Q: How does a binder grip a site made mostly of loops, where backbone groups and polar side chains lie among a few hydrophobic ones?

A: It has to cover the hydrophobic patches while giving the polar groups partners to replace the water it displaces. The target here is a phage protein, and the binder is a 92-residue minibinder. All structures and binding effects discussed are computed predictions rather than laboratory measurements.

Q: The target sequence is: MKPAIFEARRTYGAILSGIQYEVMSSEDGYYIQVDDDGTCYEVIFDKYDPDVCMLKHAQLIRFDRVEEA

The starting binder is: STLKRIDRYMRSITIILEYSEELGLPEDLYNEFVDIYDELDEVYLELLRAKAAGASSPPPEALERLRRLERRYNRALRRFQREVRRALRRRQ

The two are predicted to dock like this:
């Protein structure tokens, strides 16, 4: 499975605006893991745009898929 | 720390916006909180960059900007609280 890379639109907690993060998958959904202590942010995908995801519990915090060149 | 203080405001705004959407509160109030969030984001990154560059204390101009944002946030919060009460009464 190829990694899915998304760029944060906004800073939230350990997530920094403009920084790219890998969206990981599990049996229970999707997440981003950002810092050394294993803090995880659950994400969901936009219902209409699969190139946009957001934090499950803070949906202002959105990410855009980074296209491979 | 100043970074932690900004982080707390930003987290609070995400919660406020979730309630604003659920309760159908005025769009201009929603947009005001988004605008405040985006300015807090700018200040946060400015402070983070200054720290990474070795600064021992926050730039005074960033602190002044933060104080203005706190006043702006508190005004918006008072309006939010009024709008929440109004919305909850309508749902009775």
């Amino acid at each position: 499975m190829k990694p899915a890379i998304f760029e944060a639109r906004r800073t939230y907690g350990a997530i920094l605006s403009g920084i790219q993060y890998e969206v990981m998958s599990s049996e229970d959904g999707y997440y981003i893991q950002v810092d050394d202590d294993g803090t995880c942010y659950e994400v969901i995908f936009d219902k209409y745009d699969p190139d946009v995801c957001m934090l499950k519990h803070a949906q202002l915090i959105r990410f855009d898929r980074v296209e491979e060149a | 720390s100043t970074l932690k203080r900004i982080d707390r405001y930003m987290r609070s705004i995400t919660i406020i916006l979730e309630y604003s959407e659920e309760l159908g509160l005025p769009e201009d109030l929603y947009n005001e909180f988004v605008d405040i969030y985006d300015e807090l984001d700018e200040v946060y990154l400015e402070l983070l960059r200054a720290k990474a560059a070795g600064a021992s204390s926050p730039p005074p101009e960033a602190l002044e900007r933060l104080r203005r944002l706190e006043r702006r946030y508190n005004r918006a919060l008072r309006r939010f609280q009024r709008e929440v009460r109004r919305a909850l009464r309508r749902r009775q």

Where do they meet?

A: The binder's first two helices face two stretches of the target. One includes Arg10, Thr11, Tyr12, Gly13, Leu16 and Ser17. The other runs through His57, Ala58, Gln59 and Leu60 to Ile61, which lies in a strand. Each variant is compared with its parent, the best design up to that point.

Q: Would leaving the binder's Met10 to Leu out of the panel mean missing a better predicted binder?

A: No, predicted binding declines sharply. Met10, in the first helix, rests against the target's Thr11, and with Leu there is no reliable bound pose. Both are hydrophobic, but Leu branches where Met is slender and flexible, so shape may be what matters.

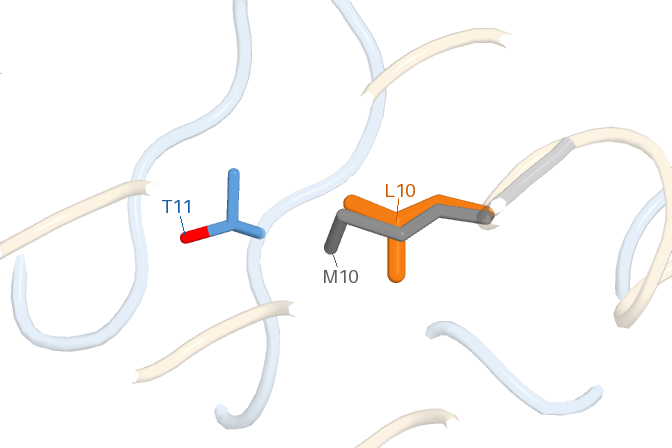
Met10 to Leu, overlaid on the parent's pose near Thr11, with the old side chain gray, the new one orange and target residues blue. Only one of the repeated predictions is pictured each time, with dashes for its possible hydrogen bonds; the description keeps to bonds found in a majority of the models.

Q: What would you expect the binder's Asp7 to Gln to do to binding?

A: Probably strengthen it, and this variant becomes the parent. Both side chains hydrogen-bond from the first helix to the backbone of the target's Gly13, while the binder's Arg11 loses its contact with the target's Tyr12. The contacts don't explain the gain, though a longer, neutral amide may be easier to place against backbone than a charged group.

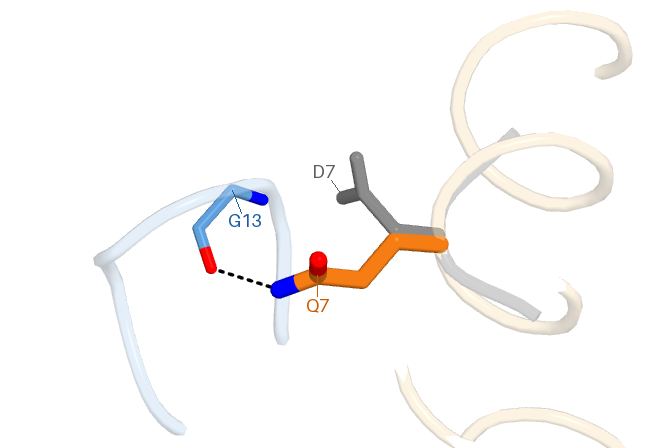
Asp7 to Gln, shown with the target's Gly13.

Q: Is the binder predicted to bind better or worse after its Asp41 changes to Val?

A: Much worse. Asp41, in the second helix, sits against the target's Thr11 and hydrogen-bonds to both its side chain and its backbone. The Val side chain can make neither bond, which probably explains why no convincing complex emerges.

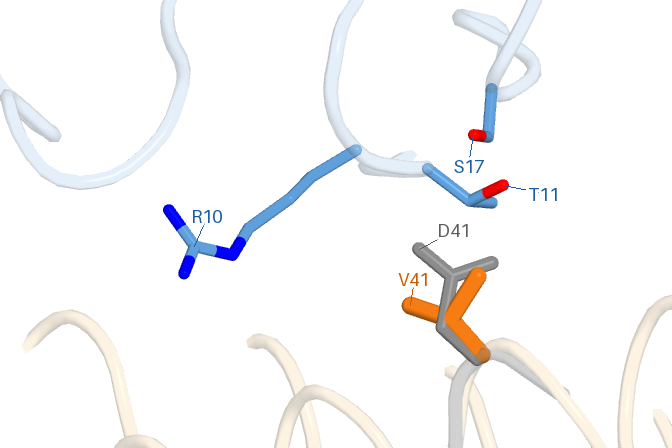
Asp41 to Val, overlaid on the parent's pose with the target's Arg10, Thr11 and Ser17.

Q: If I skip the binder's Tyr37 to Val, do I miss a gain?

A: No, binding is predicted to fall steeply. From the second helix, Tyr37 spans both target stretches, touching Arg10, Leu60 and Ile61 and hydrogen-bonding to the backbone of Thr11. With Val, the binder finds no dependable placement, presumably for want of both the ring's reach and its hydroxyl.

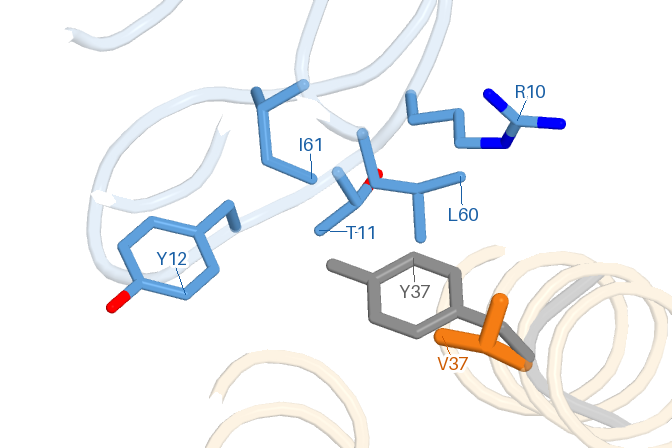
Tyr37 to Val, overlaid on the parent's pose with the target's Arg10, Thr11, Tyr12, Leu60 and Ile61.

Q: What effect, if any, do you expect from the binder's Leu17 to Ala?

A: Probably stronger binding, so the change is carried forward. Leu17, in the first helix, leans on the target's Leu60, whereas Ala makes no consistent contact with the target. Losing a hydrophobic contact would usually cost something, so perhaps the larger side chain crowds this spot.

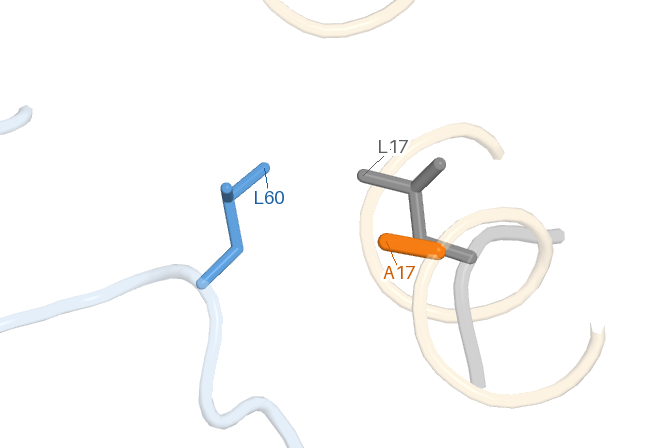
Leu17 to Ala, shown with the target's Leu60.

Q: Better or worse after the binder's Leu45 to Lys?

A: Neither, predicted binding is similar, and the parent stays. Leu45, in the second helix, only grazes the target's Thr11, Leu16 and Ser17. Lys hydrogen-bonds to Ser17, and the binder's Asp41 gains a bond to it too. Such bonds may do little more than replace those already made with water.

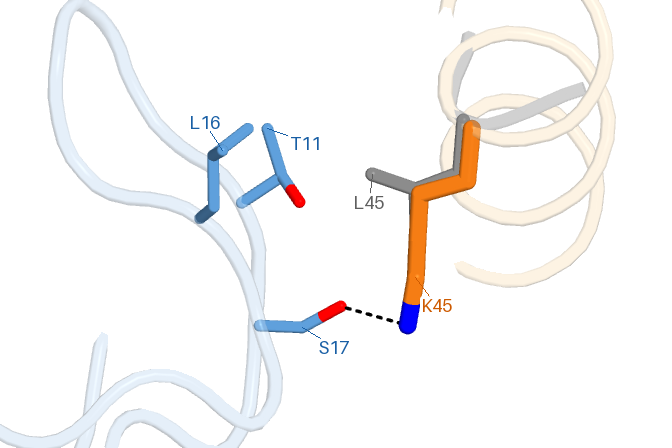
Leu45 to Lys, shown with the target's Thr11, Leu16 and Ser17.

Q: Would dropping the binder's Glu18 to Ser cost me a better binder?

A: No, it is predicted to bind about the same and is not adopted. Glu18 reaches from the first helix to hydrogen-bond with the backbone of the target's Gln59, while the shorter Ser has no lasting target contact. In this parent, that bond seems to contribute little.

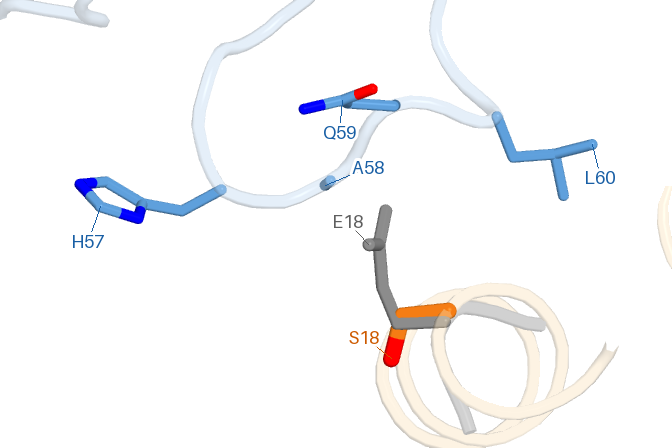
Glu18 to Ser, shown with the target's His57, Ala58, Gln59 and Leu60.

Q: And what do you expect from Glu18 to Arg?

A: Probably no real difference, so Glu stays. Arg gives up the Gln59 bond and just brushes the target's His57, and the binder's Leu48 loses contact with the target's Leu16. Tolerance of both shortening and charge reversal suggests a loosely engaged position in this parent.

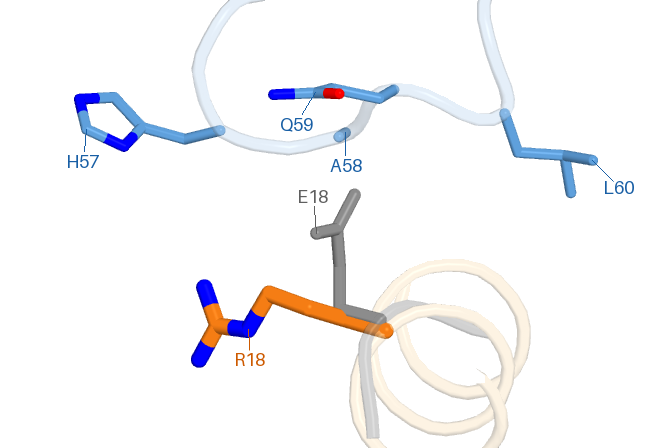
Glu18 to Arg, shown with the target's His57, Ala58, Gln59 and Leu60.

Q: Does the binder's Thr14 to Ala make predicted binding better or worse?

A: Better, and this is the new parent. Thr14, in the first helix, touches the target's Tyr12, Ala58 and Ile61. Ala keeps only Tyr12, but other binder residues gain contacts: Ala17 and Val34 with the target's Leu60, and Glu18 with its Ala58. The smaller side chain appears to let the helices settle closer to that loop.

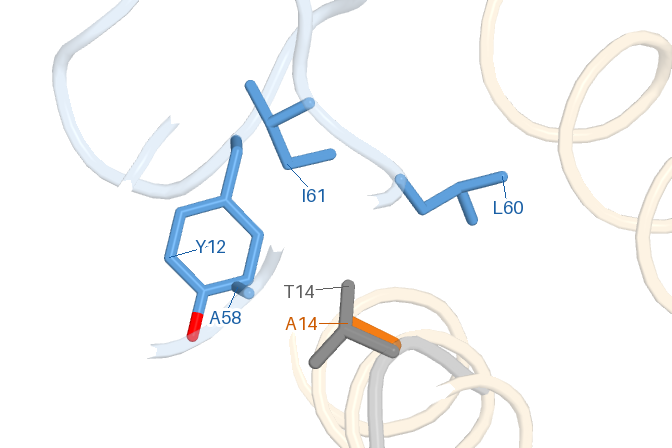
Thr14 to Ala, shown with the target's Tyr12, Ala58, Leu60 and Ile61.

Q: Would I miss an improvement by setting aside the binder's Val34 to Glu?

A: No, predicted binding declines. Val34, in the second helix, lies against the target's Leu60. Glu keeps that contact and adds a salt bridge to the target's Arg10. Holding a charge beside a hydrophobic side chain may cost more than the bridge repays.

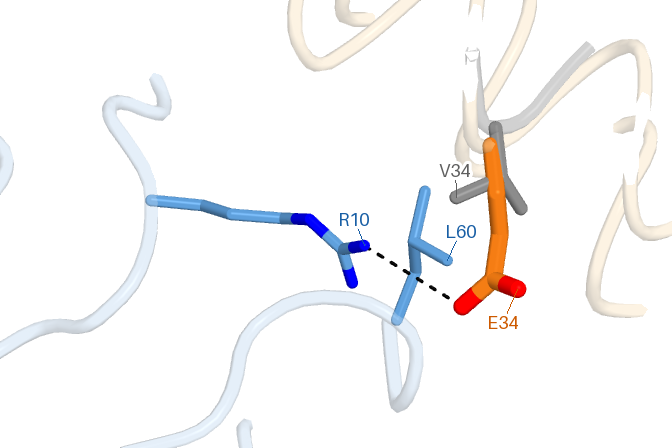
Val34 to Glu, shown with the target's Arg10 and Leu60.

Q: What should the binder's Ala14 to Ser do?

A: Probably weaken binding. Ala's contact with the target's Tyr12 gives way to glancing touches on Tyr12, Ala58 and Leu60, and the binder's Glu18 loses Ala58. Since Ser and Thr both fare worse than Ala, a hydroxyl may be unwelcome in this tight space.

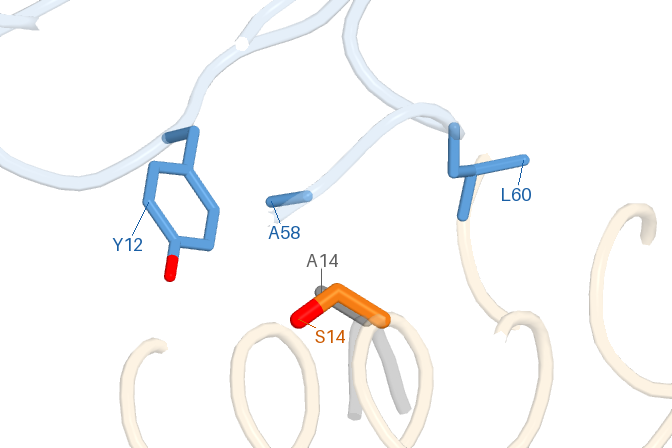
Ala14 to Ser, shown with the target's Tyr12, Ala58 and Leu60.

Q: Would the binder do better or worse after its Met10 changes to Tyr?

A: Far worse, by prediction. Tyr keeps the contact with the target's Thr11 and adds Tyr12, which the binder's Arg11 also regains. However, the binder's Ala14 loses Tyr12, Glu18 loses Ala58 and Val34 loses Leu60. The ring may prop the surfaces apart. As with Leu, a wider side chain seems a poor substitute for Met.

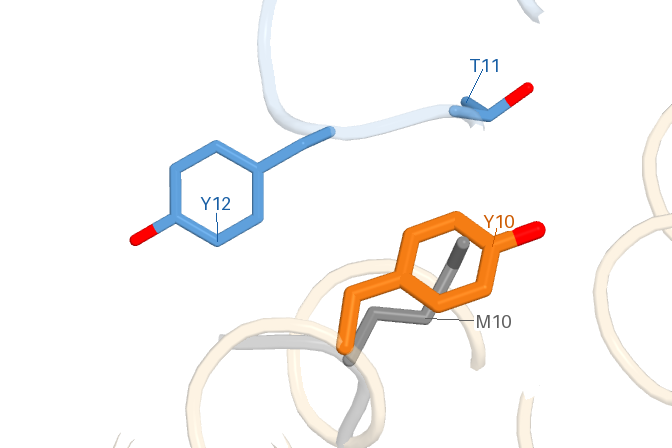
Met10 to Tyr, shown with the target's Thr11 and Tyr12.

Q: If the binder's Asp41 to Tyr comes off the panel, is a better binder lost?

A: No, the prediction is much weaker binding. Asp's two hydrogen bonds to the target's Thr11 give way to no trustworthy pose at all. Tyr has a hydroxyl, but at the far end of a large ring. Together with Val, this suggests a need for a short side chain that accepts hydrogen bonds.

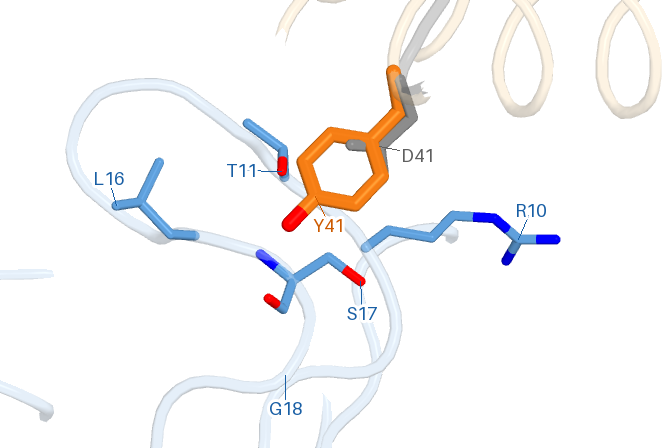
Asp41 to Tyr, overlaid on the parent's pose with the target's Arg10, Thr11, Leu16, Ser17 and Gly18.

Q: What do you expect of the binder's Ala14 to Phe?

A: Probably a severe loss of binding. Ala fits against the target's Tyr12, while Phe leaves the binding arrangement unresolved. Being nonpolar is apparently not enough here, and there is likely no room for a ring.

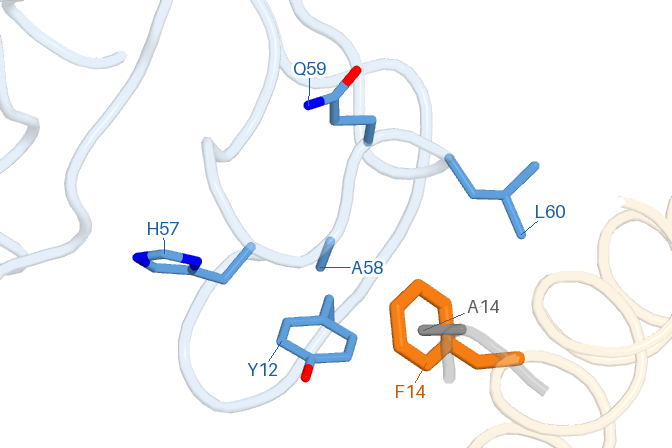
Ala14 to Phe, shown with the target's Tyr12, His57, Ala58, Gln59 and Leu60.

Q: Is predicted binding better or worse after the binder's Tyr37 to Asp?

A: Far worse, with no credible bound pose. Asp is too short to copy Tyr's reach across the target's Arg10, Leu60 and Ile61, and it cannot donate a hydrogen bond as the hydroxyl can. Any attraction to Arg10 seems insufficient. With Val also faring badly, neither a small nonpolar nor a small charged residue appears to serve.

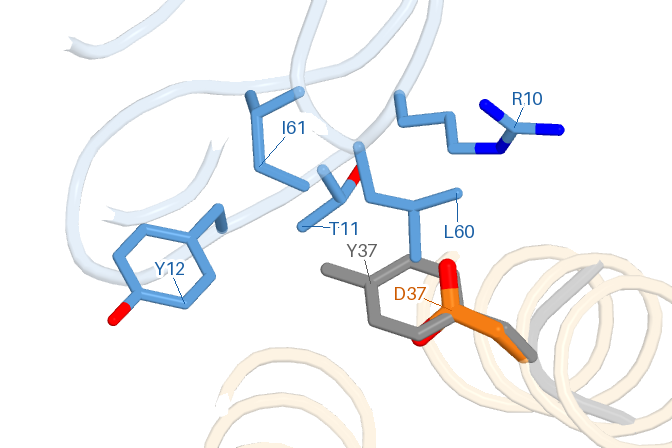
Tyr37 to Asp, overlaid on the parent's pose with the target's Arg10, Thr11, Tyr12, Leu60 and Ile61.

Q: Would omitting the binder's Asp38 to Glu mean passing up a gain?

A: No, predicted binding drops a long way. Both residues form a salt bridge from the second helix to the target's Arg10, but with Glu the binder's Val34 loses the target's Leu60. The extra methylene may shift the helix, although the contacts hardly account for so large a decline.

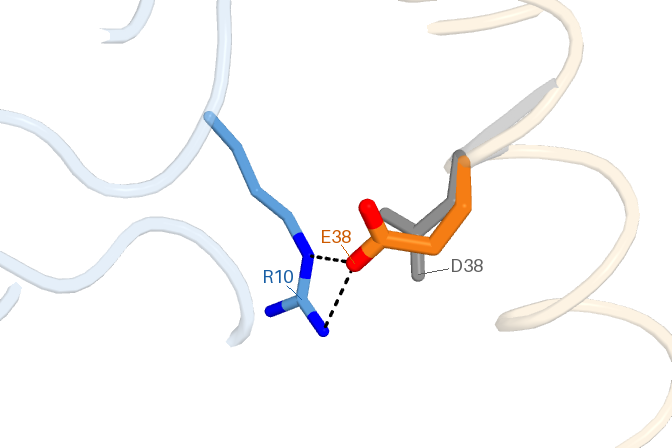
Asp38 to Glu, shown with the target's Arg10.

Q: What would you expect from the binder's Glu18 to Arg in the parent that has Ala14?

A: Probably weaker binding, so Glu is retained. Glu18 now lies along the target's His57, Ala58 and Gln59 as well as bonding to the Gln59 backbone. Arg trades these for a hydrogen bond to the His57 backbone, and the binder's Ala17 loses Leu60. The same change was neutral earlier, so the closer fit seems to give this position more to lose.

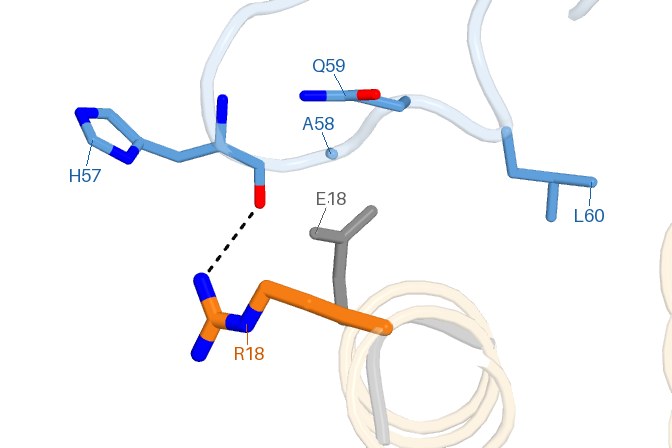
Glu18 to Arg, shown with the target's His57, Ala58, Gln59 and Leu60.

Q: Which design is best overall?

A: The one carrying Asp7 to Gln, Leu17 to Ala and Thr14 to Ala. It is predicted to bind far better than the starting design, with a confidently modelled interface.

Its sequence is: STLKRIQRYMRSIAIIAEYSEELGLPEDLYNEFVDIYDELDEVYLELLRAKAAGASSPPPEALERLRRLERRYNRALRRFQREVRRALRRRQ

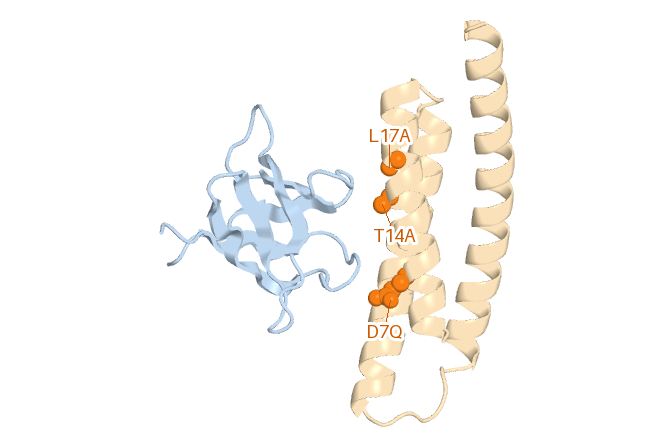
The whole final complex, with the target pale blue, the binder pale orange and the side chains that differ from the start as orange spheres.

Q: So what does this target want from a binder?

A: The predictions favor a close fit around the target's Thr11, using the binder's slender Met10, a short hydrogen-bond acceptor at Asp41, and Tyr37 to span both target stretches. Asp38 supplies a charge of suitable length for the target's Arg10, and neutral Gln7 meets the Gly13 backbone. The binder's Tyr44 and Leu48 also touch the target's Thr11 and Leu16 respectively, though neither is varied here.

Facing the target's Tyr12 and Leu60, the predictions favor small nonpolar side chains: the binder's Ala14, Ala17 and Val34. With those in place, Glu18 is preferred to Arg along the target's His57 to Gln59.

They disfavor bulk or a hydroxyl at binder position 14, wider side chains at 10, small ones at 37, Val or Tyr at 41, a longer acid at 38 and a negative charge at 34. Throughout, they favor a close overall fit over an added polar contact.